Target: SRPBCC domain-containing protein from Thalassospira, MQPQPQPQQPPQKQTFRQDEKPSLTIRRRIAAPPAMVFAAWIDPQKLAQWWGPHECQTLDATIDARVGGTFRIRFKEPGPDGEIHDVSGTYDAVEFDQKLSFSWQWITMPERKSHVTLTLAPDDNGKATILVLHHEQFADEAARDGHNGGWNSALDKLETLFAAAS
Starting binder design: MTVFERIKKELKKATPEQRKRFLRAAKLMLEMGKVNPELLDLYLRMALSGEPIPFGSSGYEPDPEATEEAKKILKEFE

The predicted pose of the binder on its target:
């Protein structure tokens, strides 16, 4: 046991590293109760109605929404030669109707793993939801900027899904 | 250097696969009538990095100059 304070106490890397990697935060108001919005994230049949940027089609989704459970979602860009994207991750928080957090990686770039935290809060006496999505630990700004575009496009569809149901 | 000059410079250096990715995205933007210089730049960066291209929506006004430049780029590199 030789703990030398100076050499054995390196900088607190987790604090410094979080500040160094790009991140994004998106806030949306959804015209539906938190339980309905939460279900749209964890029920594969509901998720398929809004997942991905505009014109993308969900091919399949497998979701095991529990701590330590995994998800895998494949979706296709428009057109006969559109690319197929395959995203997967592991849940580290599942608080029904309130919060999901999970890792995020593309099958083509597994080394560029990132992390998403989703929170849902009631608004309008529980008739609406304030959704906050925080996606962090991007490998670079190109990844952050691309996901910002993709999430905003997908979340536009989620908003429309519940607005059309009114 | 304009965004269009940078796009052409990068496409000349790009791999055939990267070039193909960008040209397909530019063609789709033309078909949707939503060509914008910032969006072209974003799609170029996604094509070059391998990140999924975020098709669709929001915050980009159509730009007639960018539309004409995208047509010229398609003719030159296809």
């Amino acid at each position: 046991m030789q703990p030398q304070p100076q050499p054995q106490q390196p900088p607190q890397k987790q604090t410094f590293r979080q500040d160094e990697k790009p991140s994004l935060t998106i806030r949306r108001r959804i015209a539906a109760p938190p339980a309905m919005v939460f279900a749209a994230w964890i029920d594969p049949q509901k998720l398929a109605q809004w997942w991905g940027p505009h014109e993308c089609q969900t091919l399949d989704a497998t979701i095991d929404a529990r701590v330590g459970g995994t998800f895998r979602i494949r979706f296709k860009e428009p057109g006969p030669d559109g690319e197929i994207h395959d995203v997967s991750g592991t849940y580290d928080a599942v608080e029904f109707d309130q919060k999901l957090s999970f890792s995020w990686q593309w099958i083509t770039m597994p080394e560029r793993k990132s992390h998403v935290t989703l929170t849902l809060a009631p608004d309008d006496n529980g008739k609406a939801t304030i959704l906050v999505l925080h996606h962090e630990q991007f490998a670079d700004e190109a990844a952050r900027d691309g996901h910002n575009g993709g999430w905003n496009s997908a979340l536009d569809k989620l908003e429309t899904l519940f607005a059309a149901a009114s | 250097m304009t965004v269009f000059e940078r796009i052409k410079k990068e496409l000349k250096k790009a791999t055939p696969e990267q070039r193909k990715r960008f040209l397909r995205a530019a063609k789709l933007m033309l078909e949707m009538g939503k060509v914008n210089p910032e969006l072209l730049d974003l799609y170029l960066r996604m094509a070059l990095s391998g990140e999924p291209i975020p098709f669709g929506s929001s915050g980009y006004e159509p730009d007639p100059e960018a539309t004409e430049e995208a047509k010229k780029i398609l003719k030159e590199f296809e």
Every structure and every binding outcome described here is computed; none has been measured in a laboratory.

Problem: The first variant combines two mutations, R45L and E51L, in the reference, which is the best design at each stage and begins as the starting design. Binder Arg45, on the third helix, forms a salt bridge with target Asp145. Binder Glu51, in the loop that follows, forms one with target Arg112 and packs against target Ala143. Describe the binding consequence.

Solution: Decline, and a large one by prediction, so the reference is unchanged. Leu45 now rests on target Ala142, and Leu51 on target Trp106 and His147. The likely reason is charge: leucine can make nonpolar contacts but cannot replace either salt bridge.

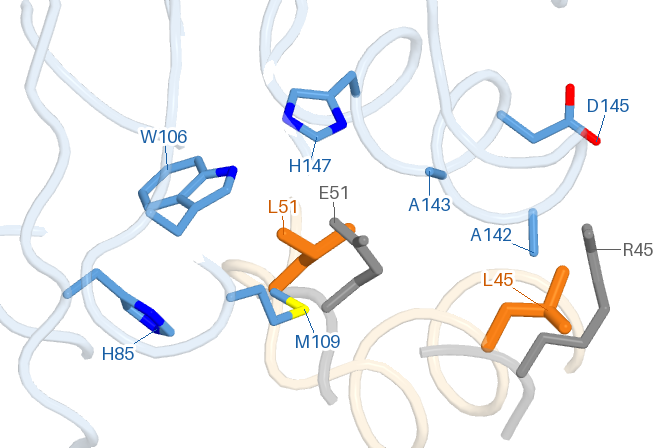
Mutations R45L and E51L, with the old side chains in gray, the new ones in orange and target residues, including Trp106, Asp145 and His147, in blue. Only one of the repeated predictions is pictured each time, with dashes for its possible hydrogen bonds; some don't hold up in repeat predictions, and the text doesn't count them.

Problem: The next variant carries R21L and R24P, both on the binder's second helix. Arg21 packs against target Glu83 and forms a salt bridge with it. Arg24 forms salt bridges with target Glu77 and Glu83. Pick the right word for this variant's binding: stronger or weaker?

Solution: Weaker, by a wide margin in the prediction; the reference stays. The model gives no trustworthy placement, so there are no new contacts to read. Proline tends to disrupt a helix and carries no charge for the two glutamates, which may be why R24P is costly, though the pair is not separated.

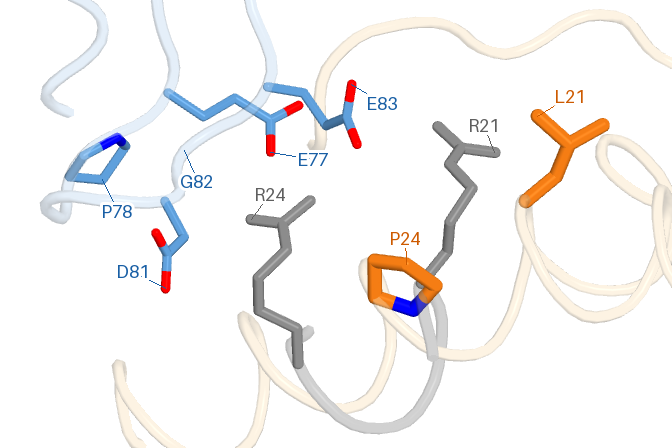
Mutations R21L and R24P near target Glu77, Pro78 and Glu83.

Problem: Now R24M is paired with S57Q. Arg24 holds its salt bridges to target Glu77 and Glu83, while Ser57, in the binder's closing loop, only grazes target Ser153. Is the variant a stronger binder?

Solution: No, it is predicted to be a much weaker one, and the reference is kept. Met24 finds no lasting partner on the target. The Gln57 side chain hydrogen-bonds to the backbone of target Gly146 and Gly150 and packs against Gly149, while the whole binder shifts and Arg21 no longer packs on target Glu83. Uncharged methionine cannot replace Arg24's salt bridges, and the new hydrogen bonds apparently do not make up for them.

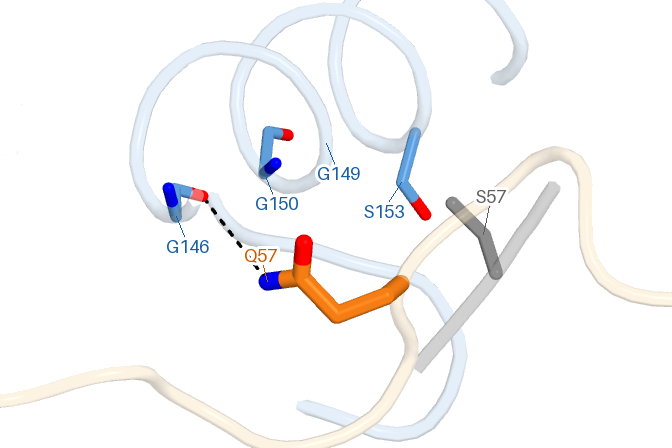
Mutation S57Q, with the old binder laid onto the new pose, near target Gly146, Gly149, Gly150 and Ser153.

Problem: This variant has L28A, on the second helix, and S49Q, at the end of the third. Leu28 lightly touches target Pro78, and Ser49 lightly touches target Met109 and Ala142. In the computational model, do the mutations tighten or loosen the complex?

Solution: They loosen it greatly, the model predicts, and the reference carries on as before. Ala28 has no stable contact, whereas Gln49 gains a hydrogen bond to target Asp140. The binder also shifts, and Arg21 loses its contacts with target Glu83. These changes do not clearly explain so large a drop.

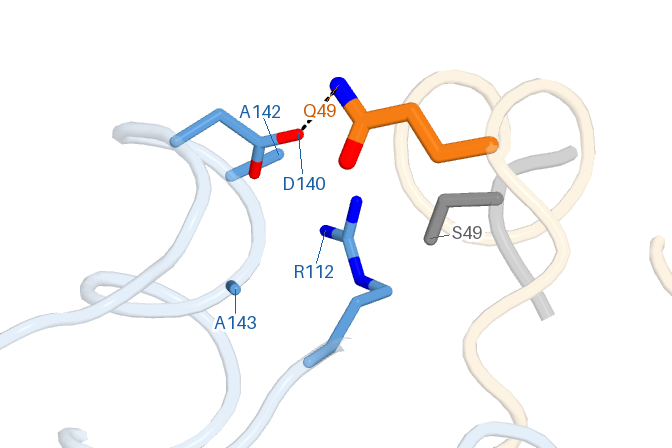
Mutation S49Q near target Arg112, Asp140, Ala142 and Ala143.

Problem: Here L42I, on the third helix, joins P54G, in the loop. Leu42 packs against target Asp145, and Pro54 against target Gly149. What is the binding consequence?

Solution: Decline, predicted to be large; the reference does not change. Ile42 still packs on target Asp145, but Gly54 makes only slight contact with target Gly146 and Gly150. Elsewhere, Met46 loses its packing on target Ala142. Glycine has no side chain to pack with, which may account for part of the loss.

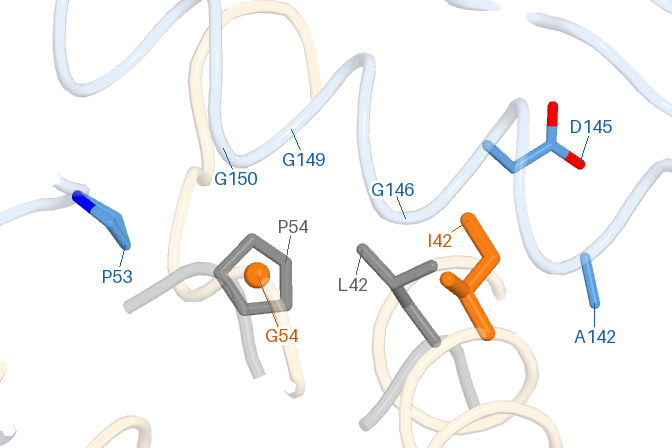
Mutations L42I and P54G near target Asp145, Gly146, Gly149 and Gly150.

Problem: The variant S49K, S57Y places larger side chains at two positions where serine touches the target only lightly: Ser49 near target Met109 and Ala142, Ser57 near target Ser153. Is its binding stronger or weaker?

Solution: Weaker, and far so in the prediction, leaving the reference in place. Yet the new contacts look favorable: Lys49 forms a salt bridge with target Asp140, and Tyr57 packs on target His54 and Glu55 and hydrogen-bonds to Glu55. The binder shifts, however, and Pro52 leaves target His85. The local contacts do not explain the result; the cost may lie in the shift.

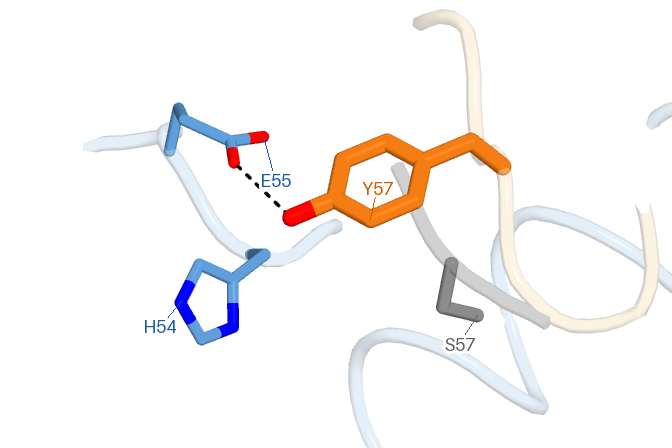
Mutation S57Y, with the old binder laid onto the new pose, near target His54 and Glu55.

Problem: Next come R21Q and P52E. Arg21 packs on and forms a salt bridge with target Glu83. Pro52, in the loop, packs against target His85 and Trp106. Is this variant a stronger binder?

Solution: No, the prediction makes it a far weaker binder, and the reference remains. The model does not settle on a dependable pose, so what Gln21 and Glu52 touch is unknown. One plausible cause is that Glu52 puts a charge where a nonpolar proline had met aromatic Trp106.

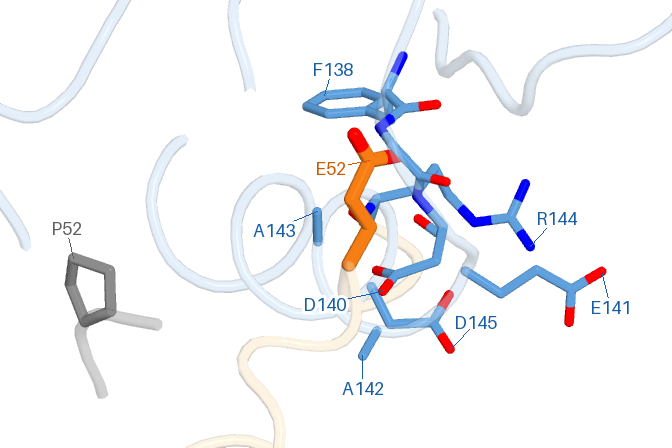
Mutation P52E, with the variant laid onto the earlier design's pose, near target residues from Phe138 to Asp145.

Problem: Consider R24W with G50D. Arg24 bridges to target Glu77 and Glu83; Gly50, just after the third helix, barely meets target Met109. Does the pair tighten or loosen the modelled complex?

Solution: It loosens the complex, with a large predicted loss, so neither mutation is kept. Once more the binder cannot be placed with confidence. Tryptophan is large but uncharged, so it probably cannot stand in for arginine opposite two glutamates. The contribution of G50D is not isolated.

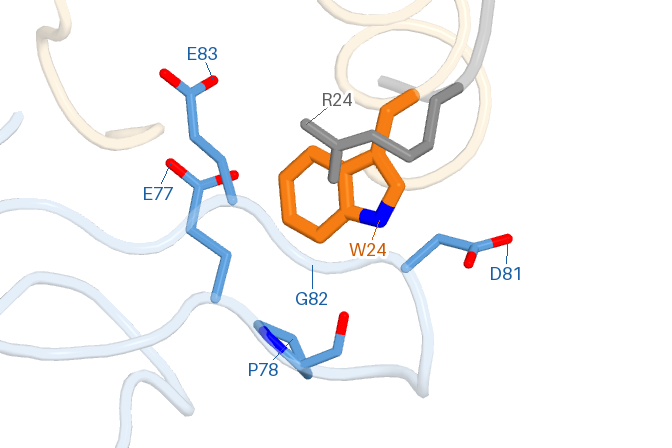
Mutation R24W near target Glu77, Pro78, Asp81 and Glu83.

Problem: This variant combines R21N with I53N. Arg21 has its salt bridge and packing with target Glu83, and Ile53, in the loop, sits lightly against target Pro53 and Glu77. Give the binding consequence.

Solution: Improvement, by prediction. The reference now carries R21N and I53N. Asn21 has no steady contact, but the Asn53 side chain hydrogen-bonds to the backbone of target Gly146 and packs on that glycine. The binder shifts, and Ser49 gains hydrogen bonds to target Arg112 and Asp140, one of them from its own backbone to Arg112. Polar asparagine probably suits the exposed backbone at Gly146 better than isoleucine does, though the two mutations are not tested apart.

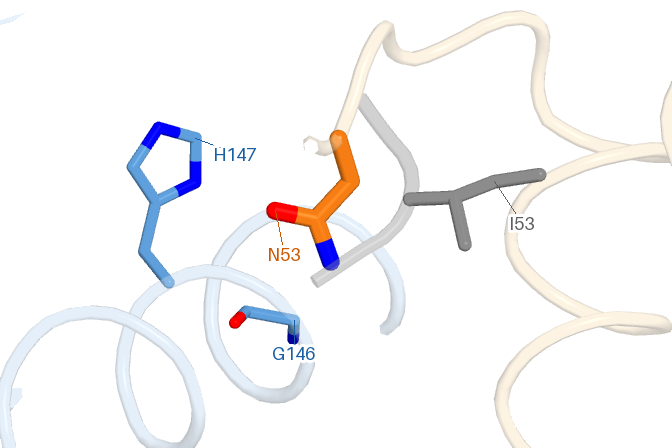
Mutation I53N, with the old binder laid onto the new pose, near target Gly146 and His147.

Problem: On the updated reference, L28M is paired with E51K. Leu28 now packs against target Glu77 and Pro78. Glu51 forms a salt bridge with target Arg112 and packs on Ala143 and His147. Stronger or weaker?

Solution: Weaker, with a large predicted drop; the reference holds. No reliable pose emerges. Lys51 would bring a positive charge toward positively charged Arg112, so repulsion is a likely part of the problem.

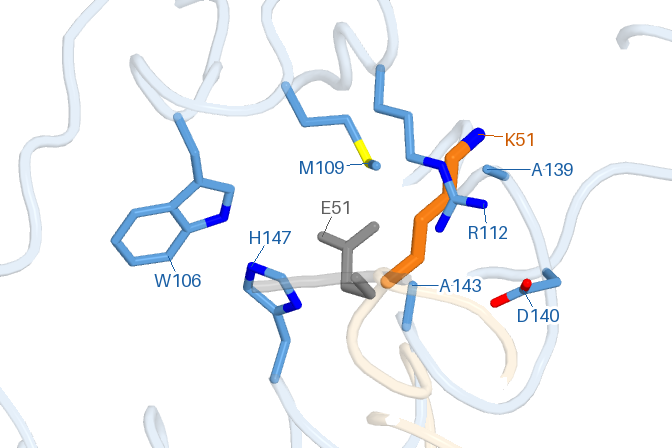
Mutation E51K, with the variant laid onto the earlier design's pose, near target Arg112, Ala143 and His147.

Problem: The mutations M32N and L42N both put asparagine in place of a nonpolar side chain. Met32, on the second helix, packs on target Glu55; Leu42, on the third, packs on target Asp145 and Gly146. Is the variant a stronger binder?

Solution: No, it is a much weaker binder in the prediction, and the reference is retained. The model offers no clear placement for either asparagine. Being smaller and more polar, asparagine probably packs less well at one or both sites.

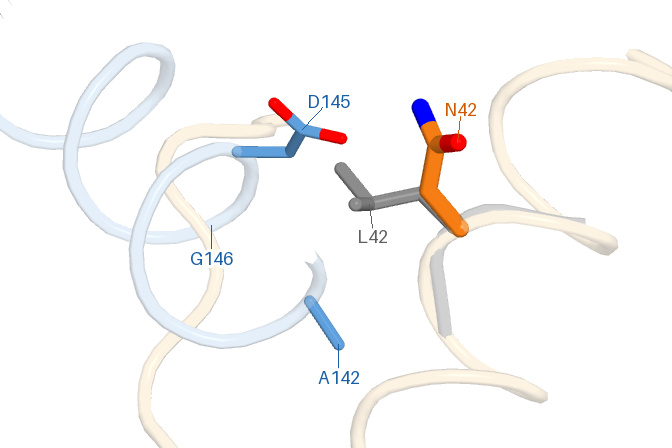
Mutation L42N, with the variant laid onto the earlier design's pose, near target Ala142, Asp145 and Gly146.

Problem: Now L42I comes with E51P. Leu42 packs on target Asp145 and Gly146, and Glu51 has its salt bridge to target Arg112 and its packing on Ala143 and His147. Does the modelled complex tighten or loosen?

Solution: It loosens, again by a large predicted amount, and the reference stands. The new side chains cannot be located with confidence. Proline has no charge to offer Arg112, which is a probable cost, but L42I may contribute too.

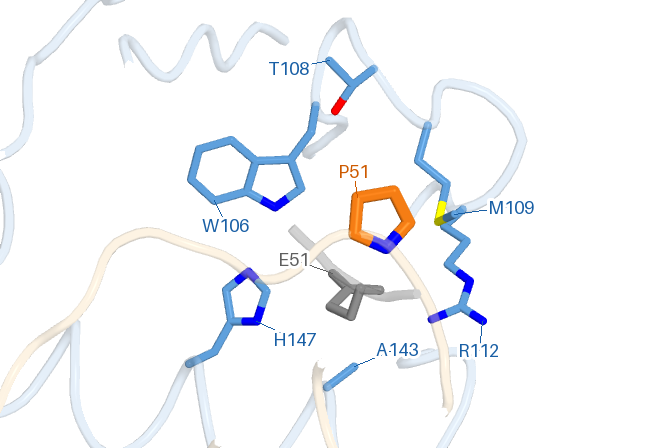
Mutation E51P, with the variant laid onto the earlier design's pose, near target Trp106, Arg112, Ala143 and His147.

Problem: The variant E51D, S57D keeps a negative charge at position 51 on a shorter side chain and adds one at position 57. Glu51 pairs with target Arg112 and packs on Ala143 and His147; Ser57 hydrogen-bonds to target Glu55, partly through its backbone. What is the consequence?

Solution: Decline, predicted to be large, with the reference unaltered. The model is unsure where the binder sits. Asp57 would place a negative charge near negatively charged Glu55, a likely source of repulsion, although the shorter Asp51 could also matter.

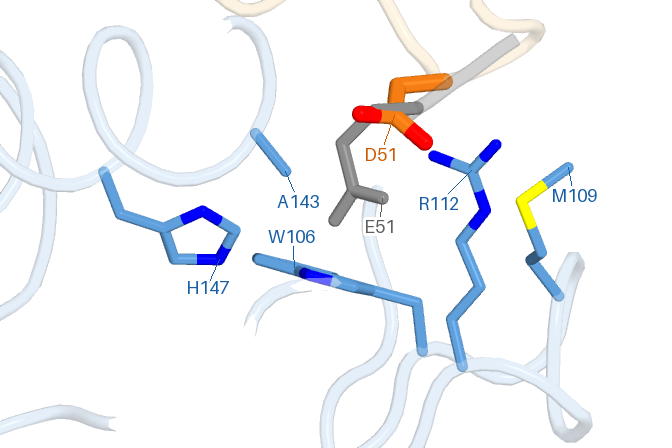
Mutation E51D, with the variant laid onto the earlier design's pose, near target Arg112, Ala143 and His147.

Problem: Next, R24K keeps the positive charge on the second helix, and P54F enlarges a loop side chain. Arg24 bridges to target Glu77 and Glu83 and packs on Glu83. Pro54 packs on target Pro53, Phe75, His85 and Trp106. Which word fits, stronger or weaker?

Solution: Weaker, and by a lot according to the prediction; the reference keeps Arg24 and Pro54. Lys24 retains only the salt bridge to Glu83. Phe54 leaves Phe75 but adds target Gly146, His147 and Gly150. Meanwhile Ser49 loses its hydrogen bonds to target Arg112 and Asp140. The larger phenylalanine may win its contacts at the expense of others nearby.

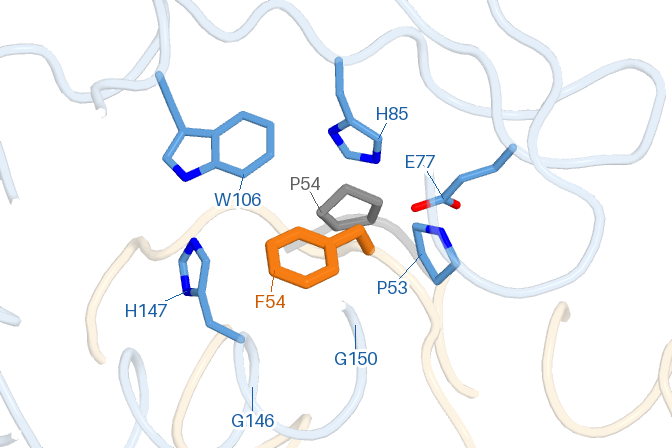
Mutation P54F near target His85, Trp106, Gly146 and His147.

Problem: The mutations G50N and G56F give side chains to two loop glycines. Gly50 lies lightly against target Met109 and Arg112, and Gly56 against target Pro53 and Glu55. Is the variant a stronger binder?

Solution: Yes, it is predicted to be stronger, and the reference takes on G50N and G56F. Asn50 packs on target Met109, while Phe56 packs on target Pro53, Gly146 and Gly149. Ser49 gives up a hydrogen bond to Arg112 but keeps the one from its backbone, and Glu51 no longer packs on His147. The added packing surface, especially the large nonpolar phenylalanine, probably helps, but the shares of the two mutations are unknown.

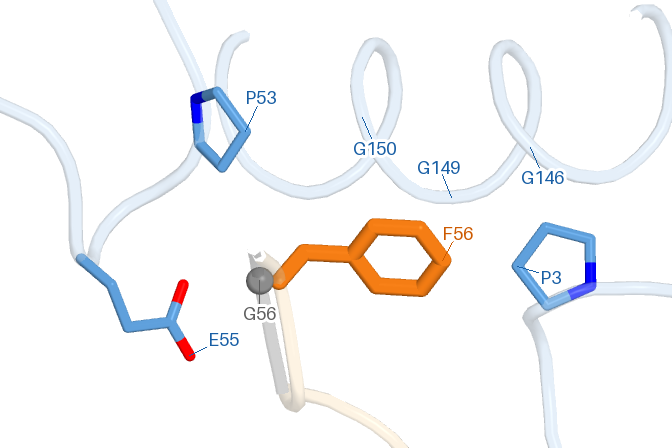
Mutation G56F near target Pro53, Glu55, Gly146 and Gly149.

Problem: Finally, S49Y is combined with F55L. Ser49 hydrogen-bonds through its backbone to target Arg112. Phe55, in the loop, packs on target Glu55 and Glu77 and makes a backbone hydrogen bond to Glu77. Does the variant tighten or loosen the complex?

Solution: It loosens it, with a large predicted loss, and the reference is not replaced. No firm pose is available to show new contacts. Leucine is smaller than phenylalanine and not aromatic, so it may pack less fully, while bulky Tyr49 may fit poorly; the test does not separate them.

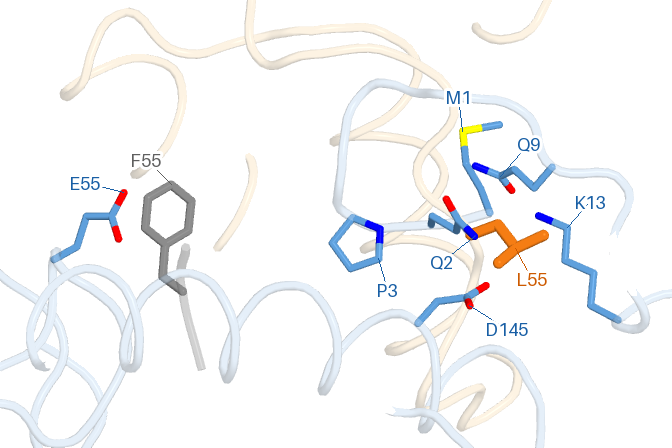
Mutation F55L, with the variant laid onto the earlier design's pose, near target Glu55 and other drawn residues, including Pro3 and Asp145.

The best design overall is therefore the reference carrying R21N, I53N, G50N and G56F, predicted to bind far better than the starting design.
Final binder design: MTVFERIKKELKKATPEQRKNFLRAAKLMLEMGKVNPELLDLYLRMALSNEPNPFFSSGYEPDPEATEEAKKILKEFE

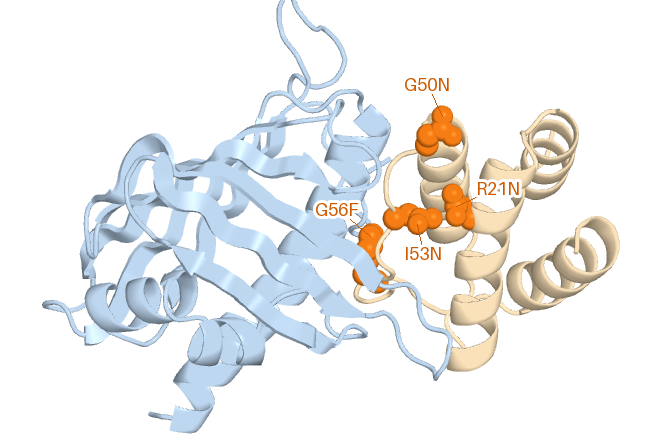
The whole final complex, with the target in pale blue, the binder in pale orange and the side chains that differ from the start as orange spheres.

What does this target want from a binder? The predictions favor matched charges at three positions: Arg24 facing target Glu77 and Glu83, Glu51 facing Arg112, and Arg45 facing Asp145. Every replacement tried at 24 and 51 accompanies a large loss, even those that keep the charge, lysine and aspartate. Position 45 is tested only once. Arg21 is different: asparagine is acceptable there, at least alongside I53N.

Between these charges, the predictions favor nonpolar packing. Leu42 and Met32 do poorly as asparagine, and Leu42 also fares badly in both variants with isoleucine. In the loop, Pro52 and Pro54 sit against target residues such as Trp106; glutamate at 52, and glycine or phenylalanine at 54, all come with large losses. Phe55 and Phe56 add aromatic packing, while Asn50 adds contact with Met109. At 53, a polar side chain able to reach the backbone of target Gly146 looks useful.

Ser49 and Ser57 are best left small: every larger side chain tried at either position comes with a large loss, even when it gains a hydrogen bond or salt bridge. Because all these mutations were tested in pairs, each lesson about a single position remains tentative. The broader one is to avoid giving up charge pairs or loop packing for one attractive new contact.